Reshaping a nanobody's loops against a cold shock domain

The surface this nanobody covers on its target, a cold shock domain (CSD) protein, spans the face of a small beta sheet, a short helix and the loops around them. It mixes aromatic side chains with charged ones. Nothing here has been measured: the structures and the binding outcomes alike are computed predictions.

Target sequence: MAERESGVVKWFSDEKGYGFITQNSGGPDLFVTFRAIEGSGFKSLKDGQAVSYEIAQGPKGPQAEHVRVET

Starting nanobody: QVQLVESGGSLVQPGGSLRLSCAASGRTSSIVAMGWFRQAPGKEREFVAAIESDDGTTNYADSAKGRFTLSRDNTKNTVYLQMNSLKPDDTAVYYCAAGADEYEDGYKYGVIYWGQGTQVTVSS

Computed backbone of the complex, before any changes:
């Protein structure tokens, strides 16, 4: 089971359905698409939201999976 | 690789009803959710409602709850937005959206496809 990490949404485009997360750990920015966000429907993120996630490898580098907004 | 065609936008009086339709074509098997957004003049595009392809779970924006109903015709990849008790504040261009899984070099990621929009005007 992958360890969950934490970060902050760098930016997310509601129109494109993707964006990037800045990791709290100082690792590389992670690609995130709306499909990776936990929940149903057309989920999106807002710049500056605190999130938790699991890191996976995607076709364009590291990406976030199972992204959850933390409040 | 997914095309969306909206229809049903019209001028209606306050309190009236309207049904919007959106038909998907192309690589429809990749669609994981379909739904509706709207954009009023001078405002940002906002979510209205969506339905999951797998289990038919629906989600509504607070502004739509109790007045709008999203449904689908599985055999035609068509979703419908039934809008009741319409108010002037509902005036907007309504956009159909489809979220789809895309594959590149064996990797899966999501994209959103948009229709052209259909105008709904609620005015006396």
């Amino acid at each position: 089971m992958a360890e969950r990490e934490s970060g902050v949404v760098k930016w997310f485009s509601d129109e494109k359905g993707y964006g990037f997360i800045t990791q709290n750990s100082g690792g590389p920015d992670l690609f995130v698409t709306f499909r990776a966000i936990e929940g149903s429907g057309f989920k999106s993120l807002k710049d500056g939201q605190a999130v938790s996630y699991e890191i996976a490898q995607g076709p364009k580098g590291p990406q976030a999976e199972h992204v959850r907004v933390e409040t | 690789q997914v095309q969306l065609v909206e229809s049903g936008g019209s001028l209606v009086q306050p309190g009236g009803s309207l049904r919007l339709s959106c038909a998907a074509s192309g690589r429809t098997s990749s669609i994981v959710a379909m739904g509706w957004f709207r954009q009023a003049p001078g405002k940002e595009r906002e979510f209205v409602a969506a339905i999951e392809s797998d289990d038919g779970t629906t989600n509504y924006a607070d502004s739509a709850k109790g007045r709008f109903t999203l449904s689908r015709d599985n055999t035609k990849n068509t979703v419908y937005l039934q809008m009741n008790s319409l108010k002037p504040d509902d005036t907007a261009v309504y956009y159909c959206a489809a979220g789809a899984d895309e594959y590149e070099d064996g990797y899966k990621y999501g994209v959103i496809y948009w229709g052209q929009g259909t105008q709904v005007t609620v005015s006396s």

Residues are numbered sequentially along each chain, without an antibody scheme. Each candidate is made from, and compared with, the best design so far, which I call the parent sequence.

The first candidate makes two changes in the binder's CDR3, Y109H/I112D. The starting nanobody cannot be placed reliably on the target, so we cannot say what its Tyr109 and Ile112 touch. The variant shows reduced predicted binding. Its placement is also uncertain, though trading two largely hydrophobic side chains for polar ones may remove useful packing surface.

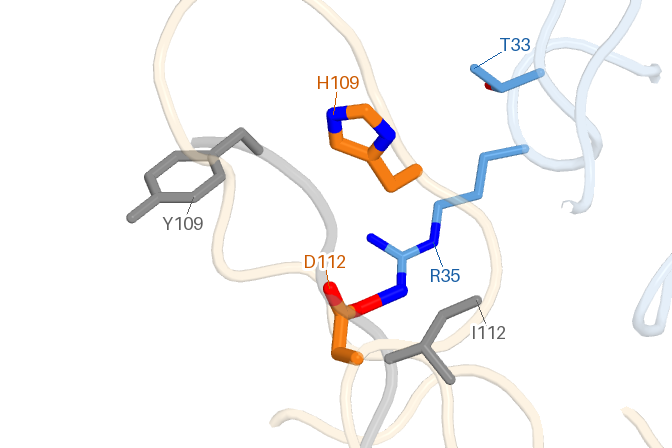
Y109H/I112D near target Thr33 and Arg35, with the old binder laid onto the new pose; in close-ups, old side chains are gray, new ones orange and target residues blue. The close-ups each come from a single predicted structure, whose polar contacts are dashed; the description keeps to bonds found in a majority of the models.

A97E puts an acid at the base of CDR3, replacing an alanine whose contacts are unknown. Predicted binding after this change is worse than that of the parent sequence. No dependable pose explains why, although a longer, charged side chain could be hard to accommodate there.

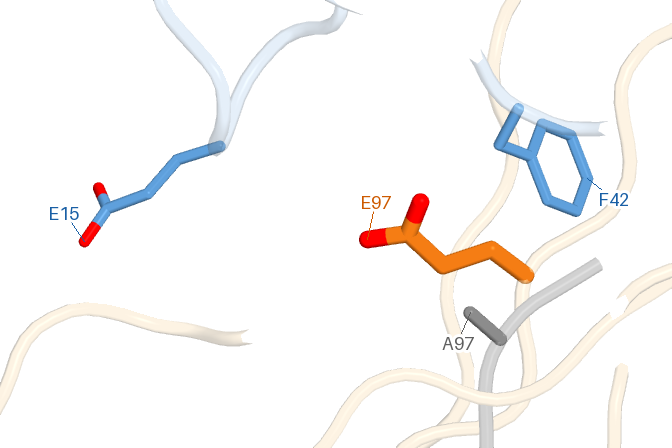
A97E with target Glu15 and Phe42.

A98F enlarges the neighboring binder alanine, which also has no assignable partners. The binder bearing it is predicted to perform much like the parent sequence. Its position remains unsettled, so an aromatic ring here does not seem enough to anchor it.

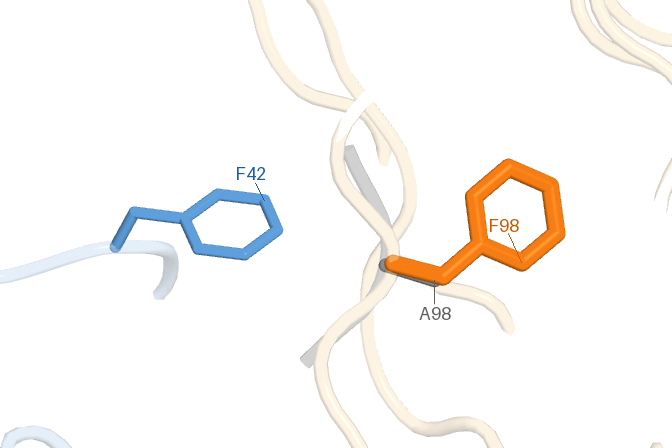
A98F with target Phe42.

I112M swaps the binder's branched Ile112, still without defined contacts, for a flexible methionine. Following this change, the binder is expected to bind about as strongly as before. The pose stays unresolved, and the two similarly sized hydrophobic residues may simply be interchangeable here.

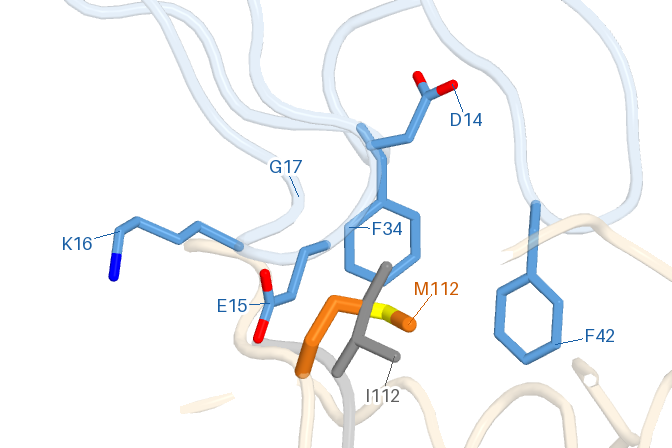
I112M among target Asp14 to Gly17, Phe34 and Phe42.

K108R changes a CDR3 lysine whose neighbors on the target are uncertain. The variant shows essentially unchanged predicted binding. There are no trustworthy contacts to inspect, but the result is reasonable for a swap that keeps a long, positive side chain.

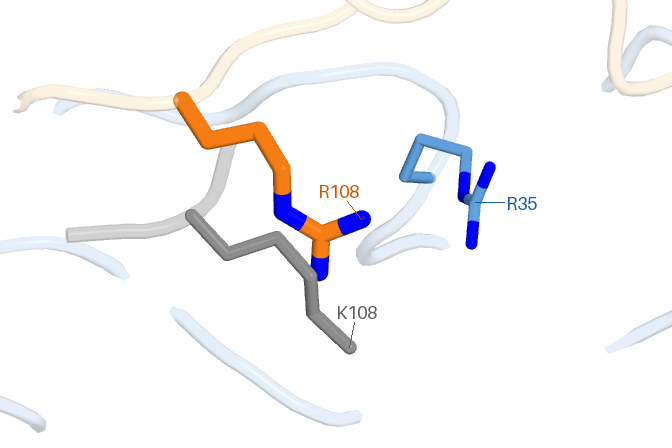
K108R with target Arg35.

A98G/Y107R/G110A alters three CDR3 residues, none with established contacts. Computed binding is worse than that of the parent sequence, which remains the starting design. Again there is no reliable pose, and the cost could come from added flexibility, a charge in place of a ring, or a methyl group where glycine had none.

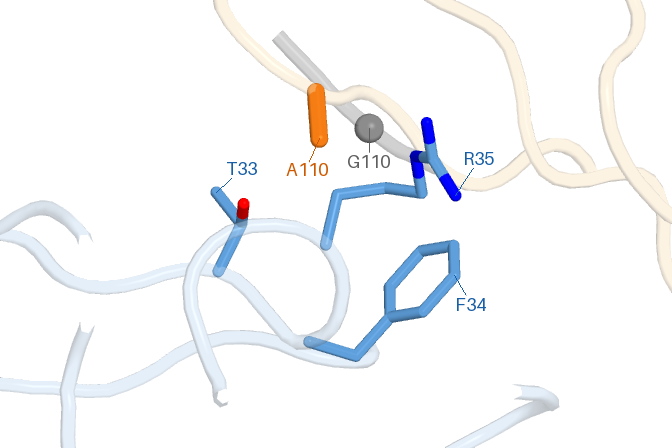
G110A with target Thr33, Phe34 and Arg35.

A33L/A98I enlarges two binder alanines with undetermined contacts, one in CDR1 and one in CDR3. The binder bearing both outperforms the parent sequence in the prediction, and both changes carry forward. The complex now has a well-defined pose: binder Leu33 rests against target Phe34, Gly41 and Phe42, while binder Ile98 only grazes Phe42. Leucine suits that aromatic patch and could plausibly anchor the binder, but this candidate does not separate the two changes.

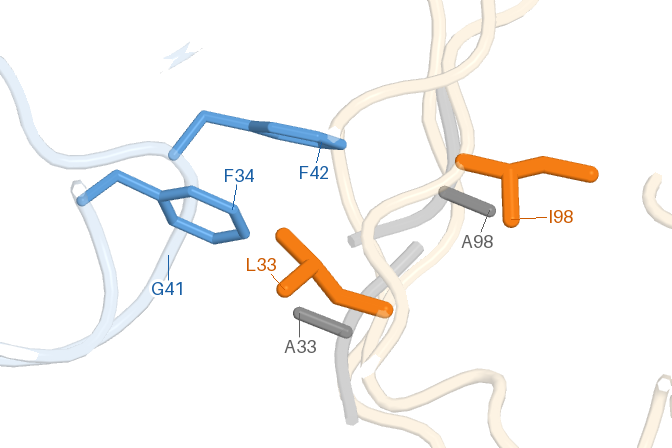
A33L/A98I with target Phe34, Gly41 and Phe42.

A97R/G110V replaces binder Ala97, which sits against target Phe42, and binder Gly110, which lightly brushes target Thr33, Phe34 and Arg35. Following these changes, the binder is predicted to bind far more weakly. The defined pose disappears. Arginine may force bulk and charge against a hydrophobic ring, and valine may crowd a close backbone approach; either could be responsible.

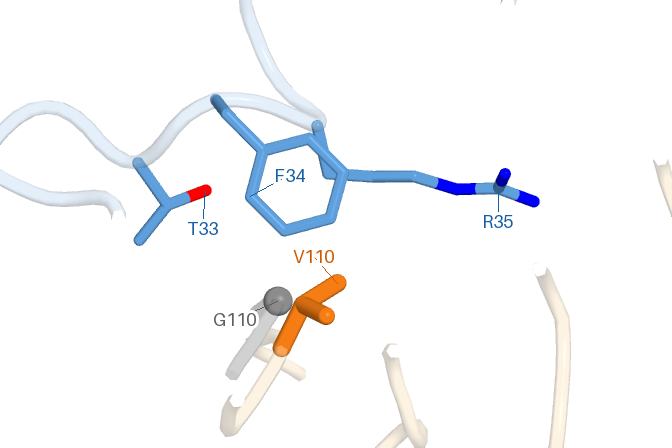
G110V with target Thr33, Phe34 and Arg35.

I112Y changes the CDR3 isoleucine that now lies against target Gly17, Phe34 and Phe42. The variant shows greatly improved predicted binding and becomes the parent sequence. Binder Tyr112 keeps those contacts, adds packing and a backbone-to-backbone hydrogen bond with target Lys16, and hydrogen bonds to the backbone of target Lys43. Elsewhere, binder Val32 settles against target Phe34, and framework Arg45 forms a salt bridge with target Glu15. Tyrosine probably fits because its ring complements the phenylalanines while its hydroxyl reaches a polar backbone group, something isoleucine and methionine cannot do.

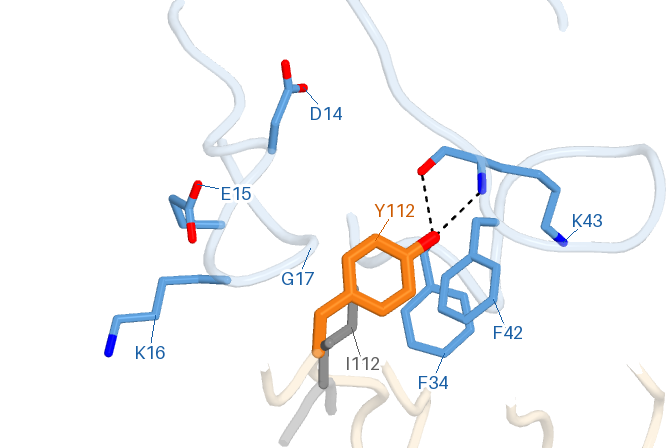
I112Y among target Asp14 to Gly17, Phe34, Phe42 and Lys43.

V111G removes the CDR3 side chain that leans on target Tyr18. Modelled binding afterward is worse than that of the parent sequence. The glycine only skims target Lys16 and Phe34. Binder Leu33 also loses target Phe34, and binder Gly110 loses its backbone hydrogen bond to target Thr33. This suggests that the valine both covers the tyrosine ring and steadies the surrounding loop.

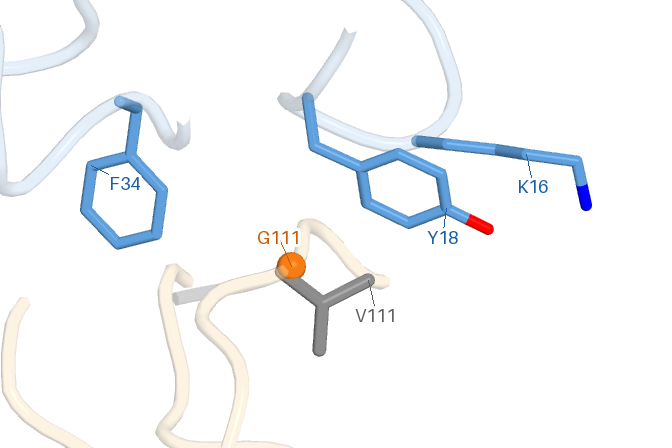
V111G with target Lys16, Tyr18 and Phe34.

I98A/A100V/Y107N changes three CDR3 positions. Binder Ile98 and Ala100 make only glancing contact with target Phe42 and Phe34, respectively, while binder Tyr107 lies against target Gly58 and Pro59. The binder bearing this set is predicted to outperform the parent sequence, and all three changes carry forward. Its Ala98 and Val100 remain marginal contacts, its Asn107 keeps target Pro59, and its framework Phe47 now meets target Phe42. A subtle reseating may account for the gain, but the contacts single out no one change. Isoleucine at binder position 98 is evidently dispensable in this setting.

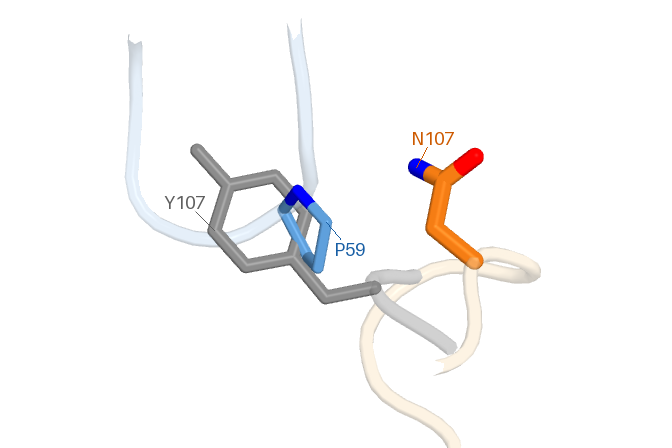
Y107N near target Pro59, with the old binder laid onto the new pose.

L33Y/Y109H replaces binder Leu33, nestled against target Phe34, Gly41 and Phe42, and binder Tyr109, which contacts target Phe31 and Lys60. With this pair in place, the binder is expected to bind much more weakly. It can no longer be placed with confidence. Tyrosine may be too bulky for the leucine's niche, and histidine may cover target Phe31 less well, but the effects cannot be separated.

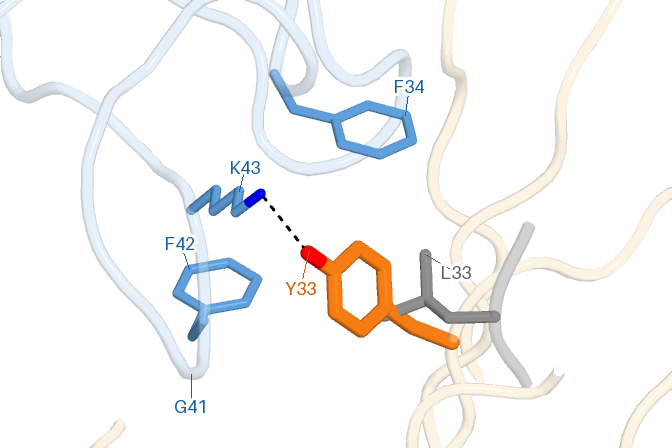
L33Y with target Phe34, Gly41, Phe42 and Lys43.

G110E adds an acidic side chain to the CDR3 glycine whose backbone hydrogen bonds to target Thr33. The variant shows sharply reduced predicted binding. No reliable pose remains, and here a single change is responsible. Although target Arg35 is nearby as a possible charge partner, the position probably needs glycine's small size or backbone freedom to lie close to the target.

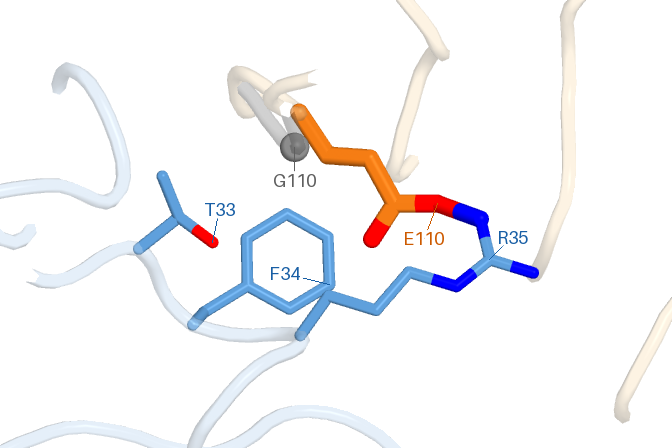
G110E with target Thr33, Phe34 and Arg35.

G35Y puts a large ring on a CDR1 glycine that scarcely reaches target Phe42. Predicted binding after this change is far worse than that of the parent sequence. Binder Tyr35 does pack against Phe42, binder Phe47 gains target Gly41, and binder Trp114 hydrogen bonds to the backbone of target Asp14. However, binder Leu33 loses target Gly41 and Phe42, and binder Ala50 also loses Phe42. The ring seems to intrude on the space that holds this phenylalanine, displacing better packing than it supplies.

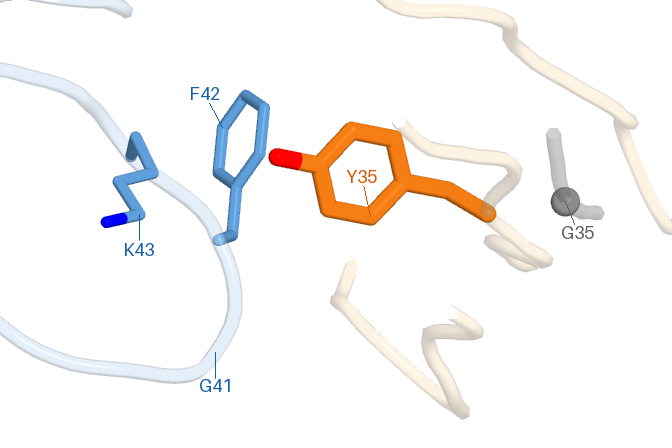
G35Y with target Gly41, Phe42 and Lys43.

V32D/V111L/Y112L spans CDR1 and CDR3. Binder Val32 contacts target Phe34 and Arg35, binder Val111 contacts target Tyr18, and binder Tyr112 combines packing with hydrogen bonds to target Lys16 and Lys43. The binder bearing these changes falls far short of the parent sequence in computed binding. Its Leu112 keeps the packing but lacks the hydrogen bonds, and its Leu111 leaves Tyr18. Binder Asp32 and Glu52 form salt bridges with target Arg35, and binder Glu104 meets target Pro59. Meanwhile, the bridges from binder Asp101 to target Arg35 and binder Arg45 to target Glu15 vanish, as does binder Leu33's contact with target Phe34. The new charge pairs apparently cannot repay the combined losses.

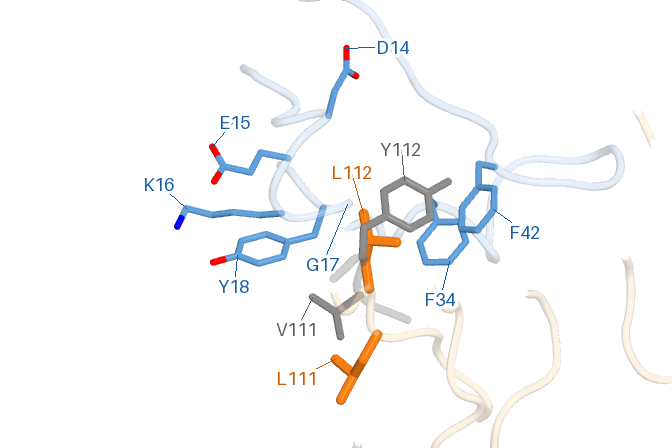
V111L/Y112L among target Asp14 to Tyr18, Phe34 and Phe42.

A50T/Y112E changes CDR2 Ala50, which touches target Phe42, along with binder Tyr112, which engages target Lys16, Gly17, Phe34, Phe42 and Lys43. Following these changes, the binder is predicted to hold the target far more weakly. Its pose becomes uncertain. Glutamate probably suits the phenylalanines poorly despite the nearby lysines, and threonine may add crowding beside Phe42.

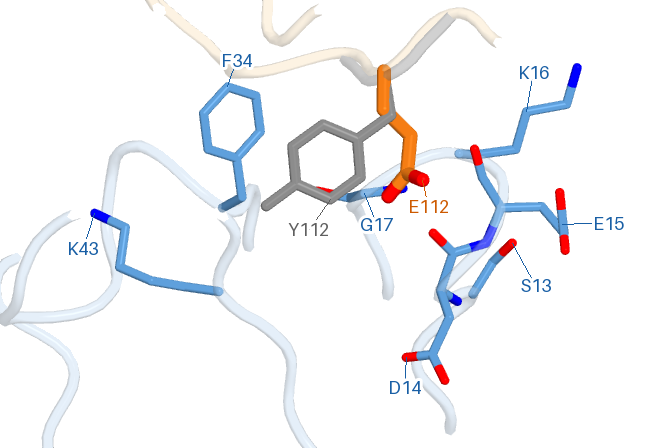
Y112E near target Ser13 to Gly17, Phe34 and Lys43, with the variant laid onto the earlier design's pose.

L33F/E104D replaces the CDR1 leucine on target Phe34, Gly41 and Phe42, and shortens the CDR3 glutamate that pairs with target Lys60. The variant shows greatly reduced modelled binding. With no dependable pose, the cause is open: a rigid ring may not fit where leucine does, or aspartate may not reach the lysine.

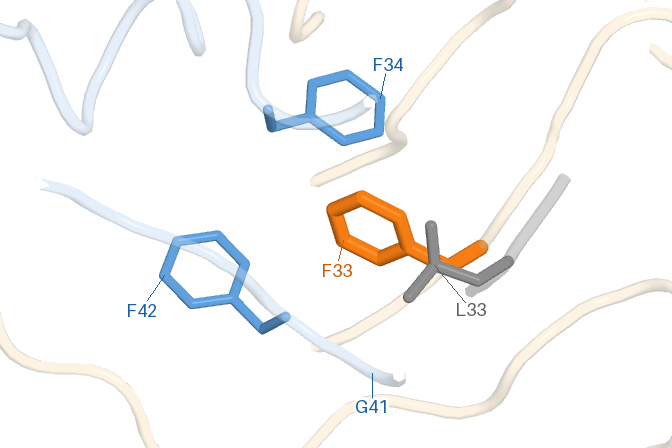
L33F with target Phe34, Gly41 and Phe42.

L33M/G110D changes that same leucine on the aromatic patch and the binder glycine bonded to target Thr33. Expected binding is far worse than that of the parent sequence. Binder Met33 keeps target Gly41 and Phe42 but misses Phe34, and binder Asp110 trades the backbone hydrogen bond for a salt bridge with target Lys16. Binder Val32, Glu52 and Asp101 also lose their respective links to target Phe34, Gly41 and Arg35. The spread of losses suggests a shifted interface, consistent with the other glycine replacements at this position, though methionine may contribute.

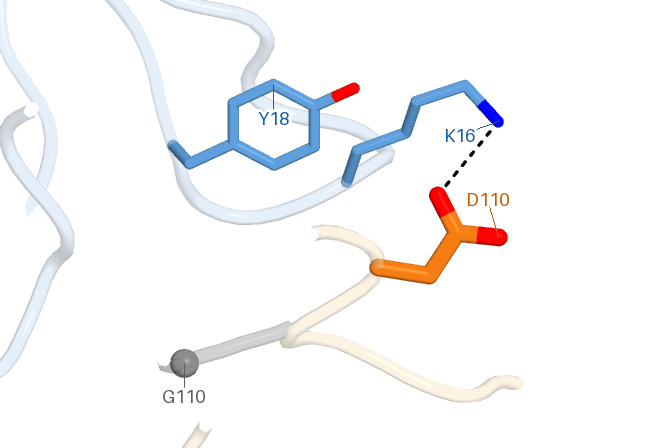
G110D near target Lys16 and Tyr18, with the old binder laid onto the new pose.

The best design overall is the one produced by I98A/A100V/Y107N. It differs from the start by A33L/A100V/Y107N/I112Y, since position 98 is back to alanine. It has a confidently modelled interface and far better predicted binding than the starting nanobody.

Final sequence: QVQLVESGGSLVQPGGSLRLSCAASGRTSSIVLMGWFRQAPGKEREFVAAIESDDGTTNYADSAKGRFTLSRDNTKNTVYLQMNSLKPDDTAVYYCAAGVDEYEDGNKYGVYYWGQGTQVTVSS

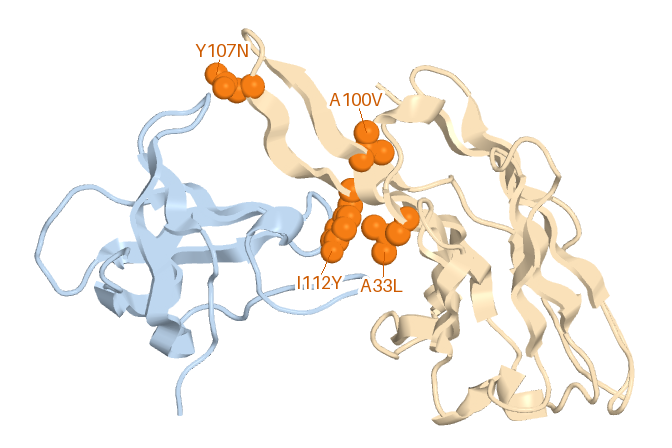
The whole final complex, with the target pale blue, the binder pale orange and side chains that differ from the start as orange spheres.

The predictions favor a binder that fits snugly around target Phe34 and Phe42. The clearest gain comes from tyrosine at binder position 112, which packs against both rings and hydrogen bonds to the target backbone. Leucine appears to suit binder position 33, though every change there comes with a second one. The binder's aromatic Phe37 and Phe47 and small Ala50 and Ala97 complete the seat for target Phe42, and its Gly35 seems to leave the necessary room.

Along the sheet, the models favor binder Gly110 for a backbone hydrogen bond to target Thr33, binder Val111 on target Tyr18 and, less certainly, binder Tyr109 on target Phe31. Around this core, binder Arg45, Asp101 and Glu104 pair with target Glu15, Arg35 and Lys60, respectively, although none is tested alone. The predictions argue against adding bulk at binder positions 35 and 110, stripping the side chain from 111, putting charge beside target Phe42, or gaining a salt bridge at the expense of the central packing.